# Antibody replacements at the surface of a NIPSNAP protein

The target is a NIPSNAP domain-containing protein from Actinomycetota.

Target sequence: MILEVRTYRLKPGTSGEFLRVMREESVPLLERAGLRVVDFGRSLVAEDGHEEAYLIRAFGSLEEHERQEREFYGSEAWLTGPREAIVSRIESYHTIVMEASEEAVKALGQR

Starting antibody Fv, numbered sequentially along each chain: VH: QITLKESGPTLVKPTQTLTLTCTVSGFSLLLYYVHWIRQPPGKALEWLGVISREGYTNYNAAFMSRLTITKDNSKNQVVLTMNNMDPVDTATYYCARFDILFLILEYWGQGTLVTVSS VL: DIQMTQSPSSLSASVGDRVTITCKASQDTYNPVAWYQQKPGKAPKLLIYDVKRRATGVPDRFSGSGYGTDFTFTISSLQPEDIATYFCQQSSIEPFTFGQGTKLEIK

Predicted starting complex, target first:
């Protein structure tokens, strides 16, 4: 299976509201759309005084990763919902996509 | 520095197949979508198609019967193939990087003019 | 497909003038609407995304607004270097579609 780890560098002063919108709006919307959210949160260590956050999601295959990403980020629910609140607070982001076992993904999500 | 550059023939005869190569630098094709867009002289830009990070494609229905987009991640290359060229296909052809989260085409190649004539 | 209809097709204005260009979508595009500047022989340059957000390094004189199907691009005080063609683009639904462009000239 496929694990996506995305890290965000946030605009100054915005991490509290970014994480609130992620928890209360984006993650429920992702899960309703059938996307598997493994974890998200604030970075415990901030580089250069920046506010940073992460999102970890899992997919059955690279094909499912592509399909689910395109369907979700193009969806009316996302475009009319939390997208503006999330995207407007992102200064930059970085994404890593890797293979992982189901057991590893379950263990990461239980922490 | 993020760059995209289109290369290939500038003159093609009617019925021939066009092949253009987009060479990218400063980013990974494993992380970004690449789109092909063309602009006929004096006319609006026309979206041709996209190749995803994972290598899946979608094409504009107007061109899909004769259009193929492929890529080689290790060579940093995205290739457009268009069959059965016609004089109306004369245009400047661009490749561009697409950010799926921001939904923007932020970085464009310089473009290459392809003329289709006898 | 979403058609983007842009007006005017050409525009002549003086340095310091306020310039306004409009774009109308054939159906609701939501927020993923962008504005580009294109100079002769050059690739398009992104100026505005998400209706109203300036791209990095874009001067404050460039702005966007809009709602539903009606979008406006404004140059608050025209500068000589702003001579270009400007066009809107939607990235809500593939195929992505572009306005036909507005050629801006200095009087």
């Amino acid at each position: 299976m496929i694990l996506e780890v995305r890290t965000y560098r946030l605009k100054p002063g915005t991490s509290g509201e970014f994480l609130r919108v992620m928890r209360e709006e984006s993650v429920p919307l992702l899960e309703r759309a059938g996307l598997r959210v493994v974890d998200f949160g604030r970075s415990l260590v901030a580089e250069d005084g920046h506010e940073e956050a992460y999102l970890i999601r899992a997919f059955g295959s690279l094909e499912e990763h592509e399909r689910q990403e395109r369907e979700f980020y193009g969806s009316e629910a996302w475009l009319t919902g939390p997208r503006e609140a999330i995207v407007s607070r992102i200064e930059s982001y970085h994404t890593i996509v890797m293979e992982a076992s189901e057991e590893a993904v379950k263990a990461l999500g239980q922490r | 520095q993020i760059t995209l550059k289109e290369s290939g023939p500038t003159l093609v005869k009617p019925t021939q197949t066009l092949t253009l190569t987009c060479t990218v630098s400063g980013f990974s094709l494993l992380l970004y979508y690449v789109h092909w867009i063309r602009q006929p002289p004096g006319k609006a830009l026309e979206w041709l198609g996209v190749i995803s990070r994972e290598g899946y494609t979608n094409y504009n229905a107007a061109f899909m019967s004769r259009l193929t987009i492929t890529k080689d991640n290790s060579k940093n290359q995205v290739v457009l193939t268009m069959n059965n060229m016609d004089p109306v296909d004369t245009a400047t052809y661009y490749c561009a990087r697409f950010d799926i989260l921001f939904l923007i085409l932020e970085y464009w190649g310089q473009g290459t003019l392809v003329t289709v004539s006898s | 497909d979403i058609q983007m209809t842009q007006s005017p097709s050409s525009l002549s204005a003086s340095v310091g003038d306020r310039v306004t260009i409009t774009c109308k979508a054939s159906q609701d595009t939501y927020n993923p609407v962008a504005w580009y500047q294109q100079k002769p022989g050059k690739a398009p340059k992104l100026l505005i995304y998400d209706v109203k957000r300036r791209a990095t390094g874009v001067p404050d004189r460039f702005s966007g607004s809009g709602y539903g199907t009606d979008f406006t691009f404004t140059i608050s005080s025209l500068q000589p270097e702003d001579i270009a063609t400007y066009f809107c683009q939607q990235s809500s639904i593939e195929p992505f579609t572009f306005g036909q462009g507005t050629k801006l000239e200095i009087k």

All structures and effects described here come from computation rather than laboratory measurement.

## The heavy-chain loops and CDR-L2

The first candidate carries H:D99E/H:F102I in CDR-H3 (H: and L: mark the heavy and light chains, and target residues have no prefix). In the starting design, H:D99 hydrogen-bonds to Y93, while H:F102 rests against V87, I90 and Y93 and bonds to R83 through its backbone. The pair ranks far lower, so the start remains the reference, meaning the best design so far. No reliable complex is predicted. A longer acid may misplace the hydrogen bond, or isoleucine may cover the hydrophobic patch poorly, but the effects cannot be separated.

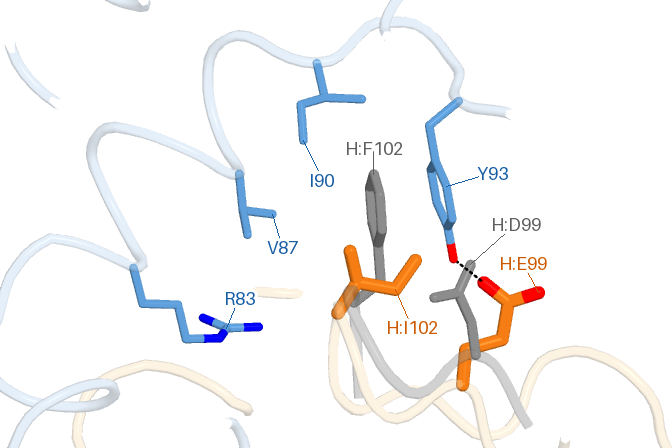
H:D99E/H:F102I near R83, V87, I90 and Y93, with old side chains in gray, new ones in orange and target residues in blue. Each close-up shows one of several predicted models, with close polar atoms joined by dashes; the text goes by what most predictions agree on, which may be fewer bonds.

H:S52N alters a small CDR-H2 residue lying against E66 on a target helix. The calculation strongly disfavors it. The antibody can no longer be placed with confidence, perhaps because there is too little room for an amide so close to the helix.

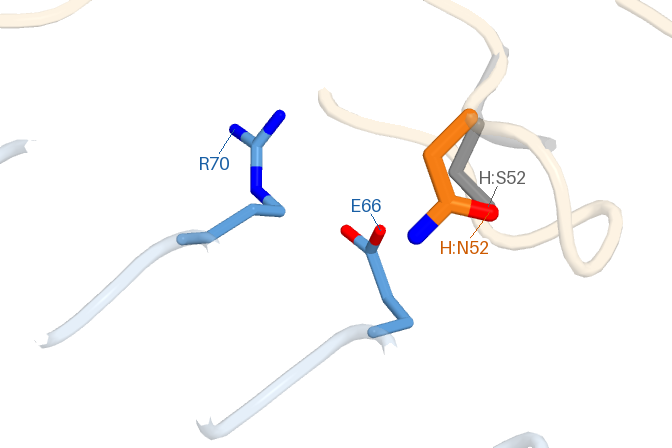
H:S52N beside E66 and R70, with the candidate laid onto the reference pose.

In CDR-L2, L:R53K exchanges one positive side chain for another at a salt bridge with E84. Predicted affinity decreases. Lysine still forms the bridge, so the contacts do not explain the loss, though arginine's longer reach and broader charged group may suit the geometry better.

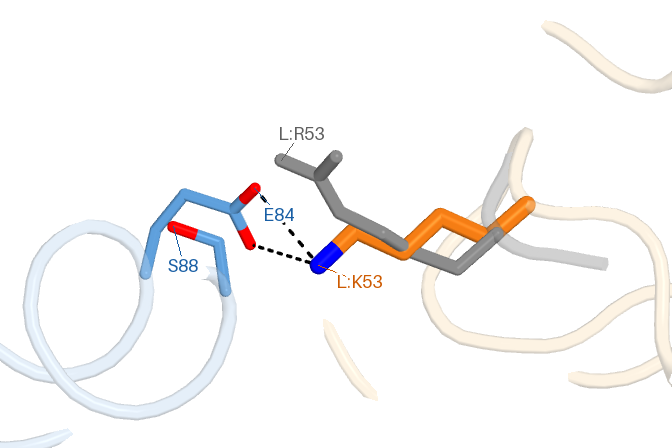
L:R53K with target residues E84 and S88.

H:Y56R replaces a CDR-H2 ring that leans on E63 and E66. This candidate underperforms in silico. It yields no dependable binding geometry, although a positive charge might seem a natural partner for these acids. The flat ring may offer a fit that flexible arginine cannot reproduce.

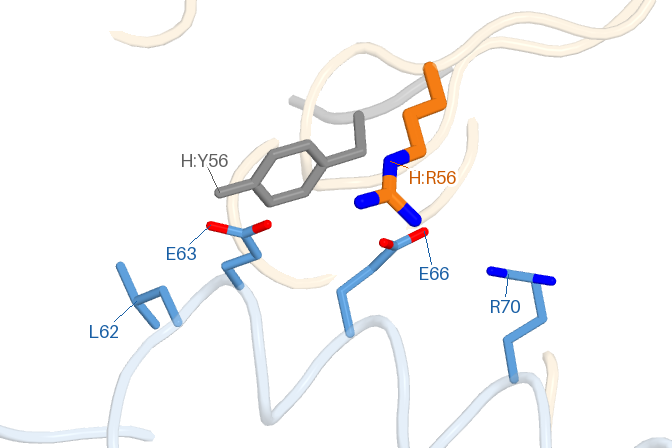
H:Y56R near L62, E63, E66 and R70.

The heavy chain has its own arginine 53, which forms a salt bridge with E69 while sitting near the like-charged R6. With H:R53K, the ranking is about the same, and the reference is retained. Lysine keeps the bridge and avoids the close approach to R6. Elsewhere, H:S52 gains a hydrogen bond to E66 and L:P32 loses touch with L79. Either positive side chain appears adequate here.

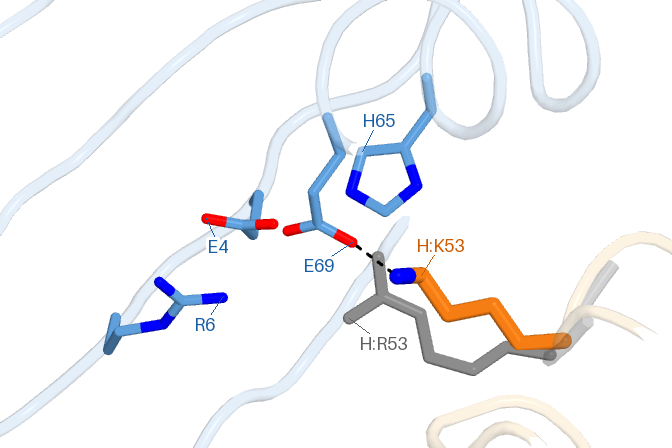
H:R53K among E4, R6, H65 and E69.

H:L101H changes a CDR-H3 leucine nestled against Y73, V87 and Y93. It is predicted to impair binding severely. No trustworthy pose emerges, and a likely reason is that the polar, rigid imidazole is a poor match for a surface made of aromatic rings and valine.

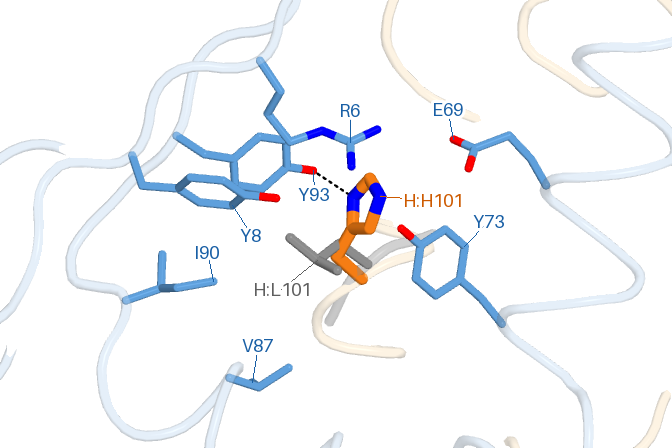
H:L101H with surrounding target residues, including Y73, V87, I90 and Y93.

## Around Y73 and L79

L:S92L replaces a CDR-L3 serine that only grazes G74 and L79. The candidate ranks higher and becomes the reference. Leucine itself makes just marginal contact with L79, while the heavy chain's contacts shift: H:S52 gains a hydrogen bond to E66, H:R53 settles against E69, and H:E54 loses its bond to H65. A nonpolar neighbor may suit L79, but the direct contact is too slight to explain the gain clearly.

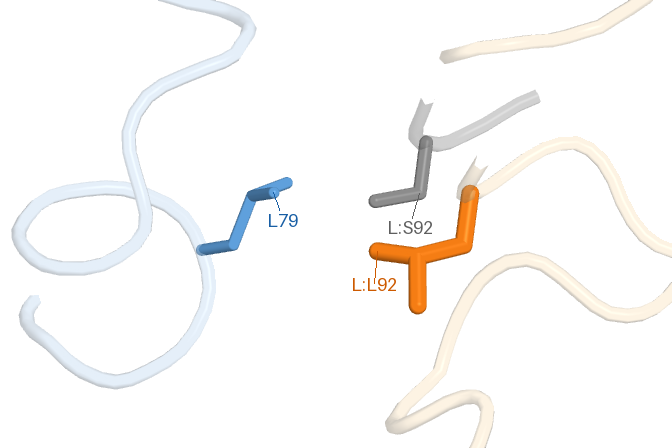
L:S92L next to L79.

On this background, H:L101Q puts an amide in place of the leucine touching Y73, V87 and Y93. Predicted affinity falls sharply. Glutamine still reaches both tyrosines, but it meets R6 and no longer contacts V87. Together with the histidine result, this suggests that the site needs a hydrophobic side chain, and that occupying the space is not enough.

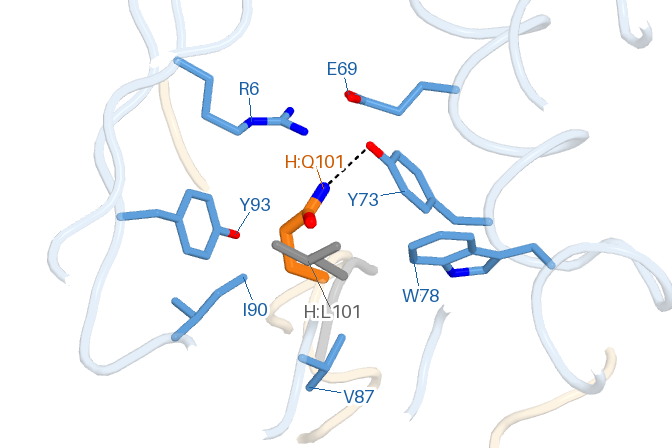
H:L101Q amid target residues including R6, Y73, V87 and Y93.

L:Y30Q removes a CDR-L1 ring that rests on T80 in the current reference. The calculation disfavors the replacement. Glutamine contacts L79 instead, and H:I100 loses its contact with Y73. A new salt bridge between L:K52 and E84 apparently does not make up for the broad surface that tyrosine provides.

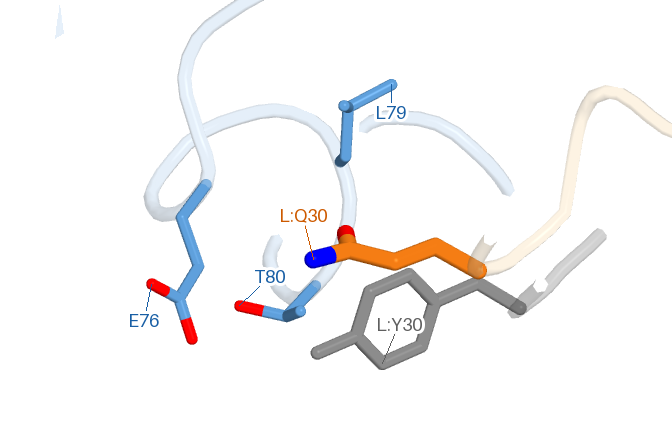
L:Y30Q alongside E76, L79 and T80.

## The helical surface from E66 to E84

In CDR-H1, H:Y33N shortens a tyrosine that lies against E66 and hydrogen-bonds to it. This candidate ranks lower than the reference. Asparagine makes no consistent contact with the target. It can form hydrogen bonds in principle, but is probably too short to reach a partner from here.

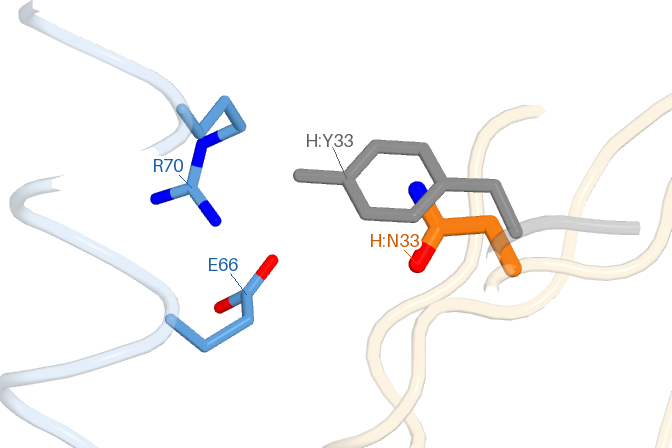
H:Y33N with E66 and R70.

H:L103E places an acid where a CDR-H3 leucine presses against R83. The candidate underperforms by a wide margin in silico. Despite the prospect of a salt bridge, no convincing complex forms in the model. With Y73 and L79 nearby, the cost of stripping water from a carboxylate may exceed any attraction to R83.

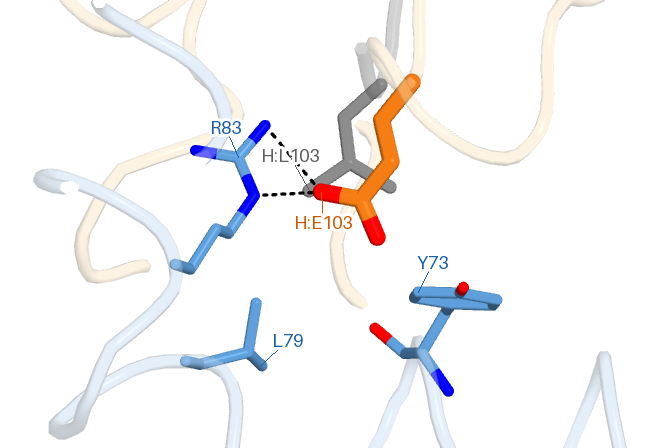
H:L103E near Y73, L79 and R83.

H:L103I/L:P32L combines a different replacement of that R83-facing leucine with one at a CDR-L1 proline, which has no stable target contact in the reference. Predicted affinity increases greatly, and both replacements enter the reference. H:I103 keeps the contact with R83, L:L32 now reaches L79, and neighboring L:Y30 adds contacts with E76 and L79. Fuller hydrophobic coverage of L79 is a plausible reason, although neither replacement is tested alone and so neither can take the credit.

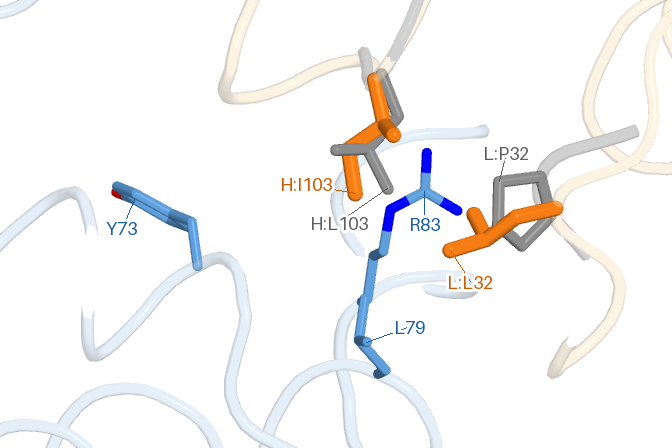
H:L103I/L:P32L with Y73, L79 and R83.

L:D50Y/L:R53E changes the CDR-L2 residues that form salt bridges with R83 and E84, respectively. The pair is predicted to impair binding. Tyrosine lies across R83 and E84, the new glutamate pairs with K11, and L:K52 takes over the bridge to E84. Meanwhile, R83 loses both its acidic partner and its contact with H:I103, which may outweigh the new pairings.

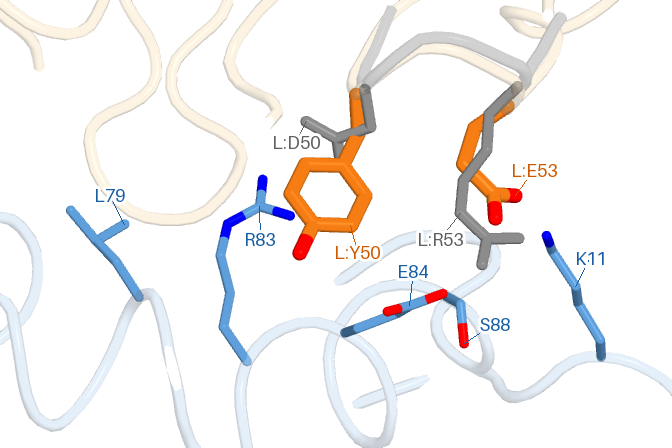
L:D50Y/L:R53E near target residues including K11, R83 and E84.

## Polar partners of E66, E69, R83 and Y93

H:R53Q neutralizes the CDR-H2 arginine that pairs with E69. It ranks far lower, and the calculation cannot settle on a bound arrangement. Since lysine is tolerated here in the starting design, the important feature is probably a positive charge facing E69.

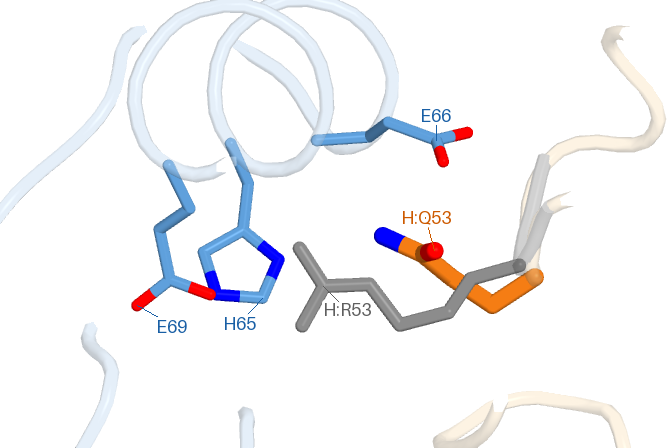
H:R53Q beside H65, E66 and E69, with the candidate superimposed on the reference pose.

In CDR-H3, H:D99P/H:I103N replaces the aspartate bonded to Y93 and the isoleucine resting against R83. The combination is disfavored by the calculation. Proline scarcely reaches Y93, asparagine hydrogen-bonds to R83, and H:L101 loses contact with V87. The new bond seems insufficient to offset a looser fit of the loop, though either replacement could be responsible.

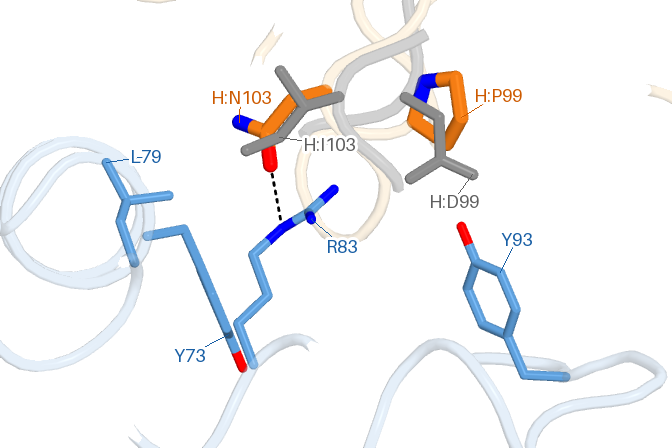
H:D99P/H:I103N with Y73, L79, R83 and Y93.

L:D50Y now comes alone, replacing the aspartate that pairs with R83 while leaving L:R53 in place. Predicted affinity decreases steeply. Tyrosine hydrogen-bonds to R83 and touches both R83 and E84, but the salt bridge is gone and H:I103 again loses R83. A compact acid appears to serve this arginine better than a bulky neutral ring. The milder loss with L:D50Y/L:R53E suggests that L:R53E partly compensates when the tyrosine is present, possibly through K11.

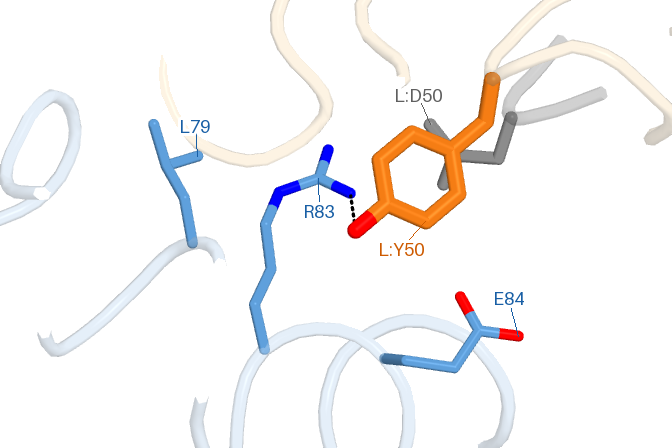
L:D50Y beside L79, R83 and E84.

H:E54Q removes the charge from a CDR-H2 glutamate that contacts L62 and E66 and has a backbone hydrogen bond with E66. The candidate outperforms the reference in silico and replaces it. Glutamine preserves the same contacts, so the likely benefit is electrostatic: a side chain of similar shape no longer brings negative charge close to E63 and E66.

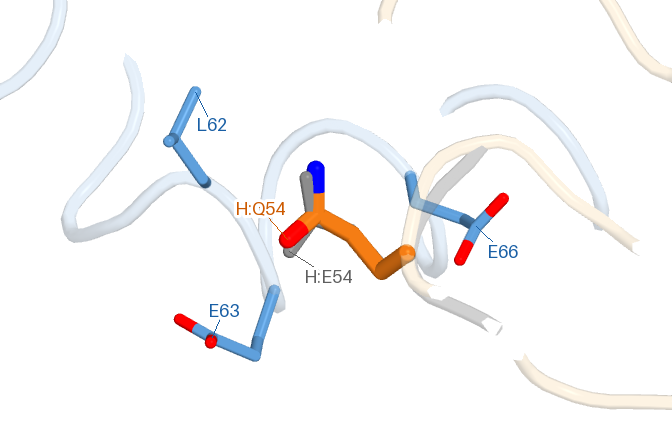
H:E54Q next to L62, E63 and E66.

## The whole interface

The best design overall carries H:E54Q/H:L103I/L:P32L/L:S92L and ranks far higher than the start, with a confidently predicted interface.

Its sequence: VH: QITLKESGPTLVKPTQTLTLTCTVSGFSLLLYYVHWIRQPPGKALEWLGVISRQGYTNYNAAFMSRLTITKDNSKNQVVLTMNNMDPVDTATYYCARFDILFIILEYWGQGTLVTVSS VL: DIQMTQSPSSLSASVGDRVTITCKASQDTYNLVAWYQQKPGKAPKLLIYDVKRRATGVPDRFSGSGYGTDFTFTISSLQPEDIATYFCQQSLIEPFTFGQGTKLEIK

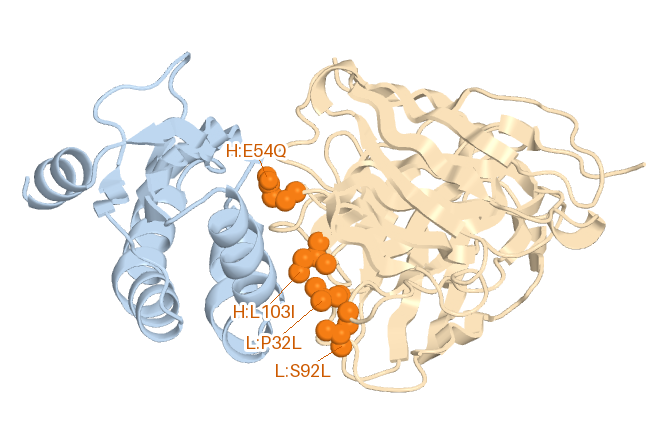
The final complex, with the target in pale blue, the antibody in pale orange and side chains that differ from the start as orange spheres.

The predictions favor a hydrophobic CDR-H3 against Y73, V87, I90 and Y93. The evidence is clearest for H:L101, where both polar alternatives fare badly. H:F102 and the hydrogen bond from H:D99 to Y93 also look worth keeping, though each is changed only as part of a pair. Around L79 and R83, the preferred combination is an aromatic L:Y30 with aliphatic side chains at H:103, L:32 and L:92.

Around this nonpolar patch, the calculation favors specific charges: a short acid at L:50 for R83, a positive residue at H:53 for E69, and arginine over lysine at L:53 for E84. L:E94 also pairs with R70, but its contribution is untested. Near E66, the preferences are a small H:S52, a neutral H:Q54 and tyrosines at H:33 and H:56, although neither ring is among the final model's contacts.

The predictions argue against putting polar groups on the hydrophobic patch, enlarging H:S52, and trading the salt bridges to E69 or R83 for neutral side chains. They also caution against adding a charge simply because an opposite one is nearby, since the fit of the existing side chain may be worth more.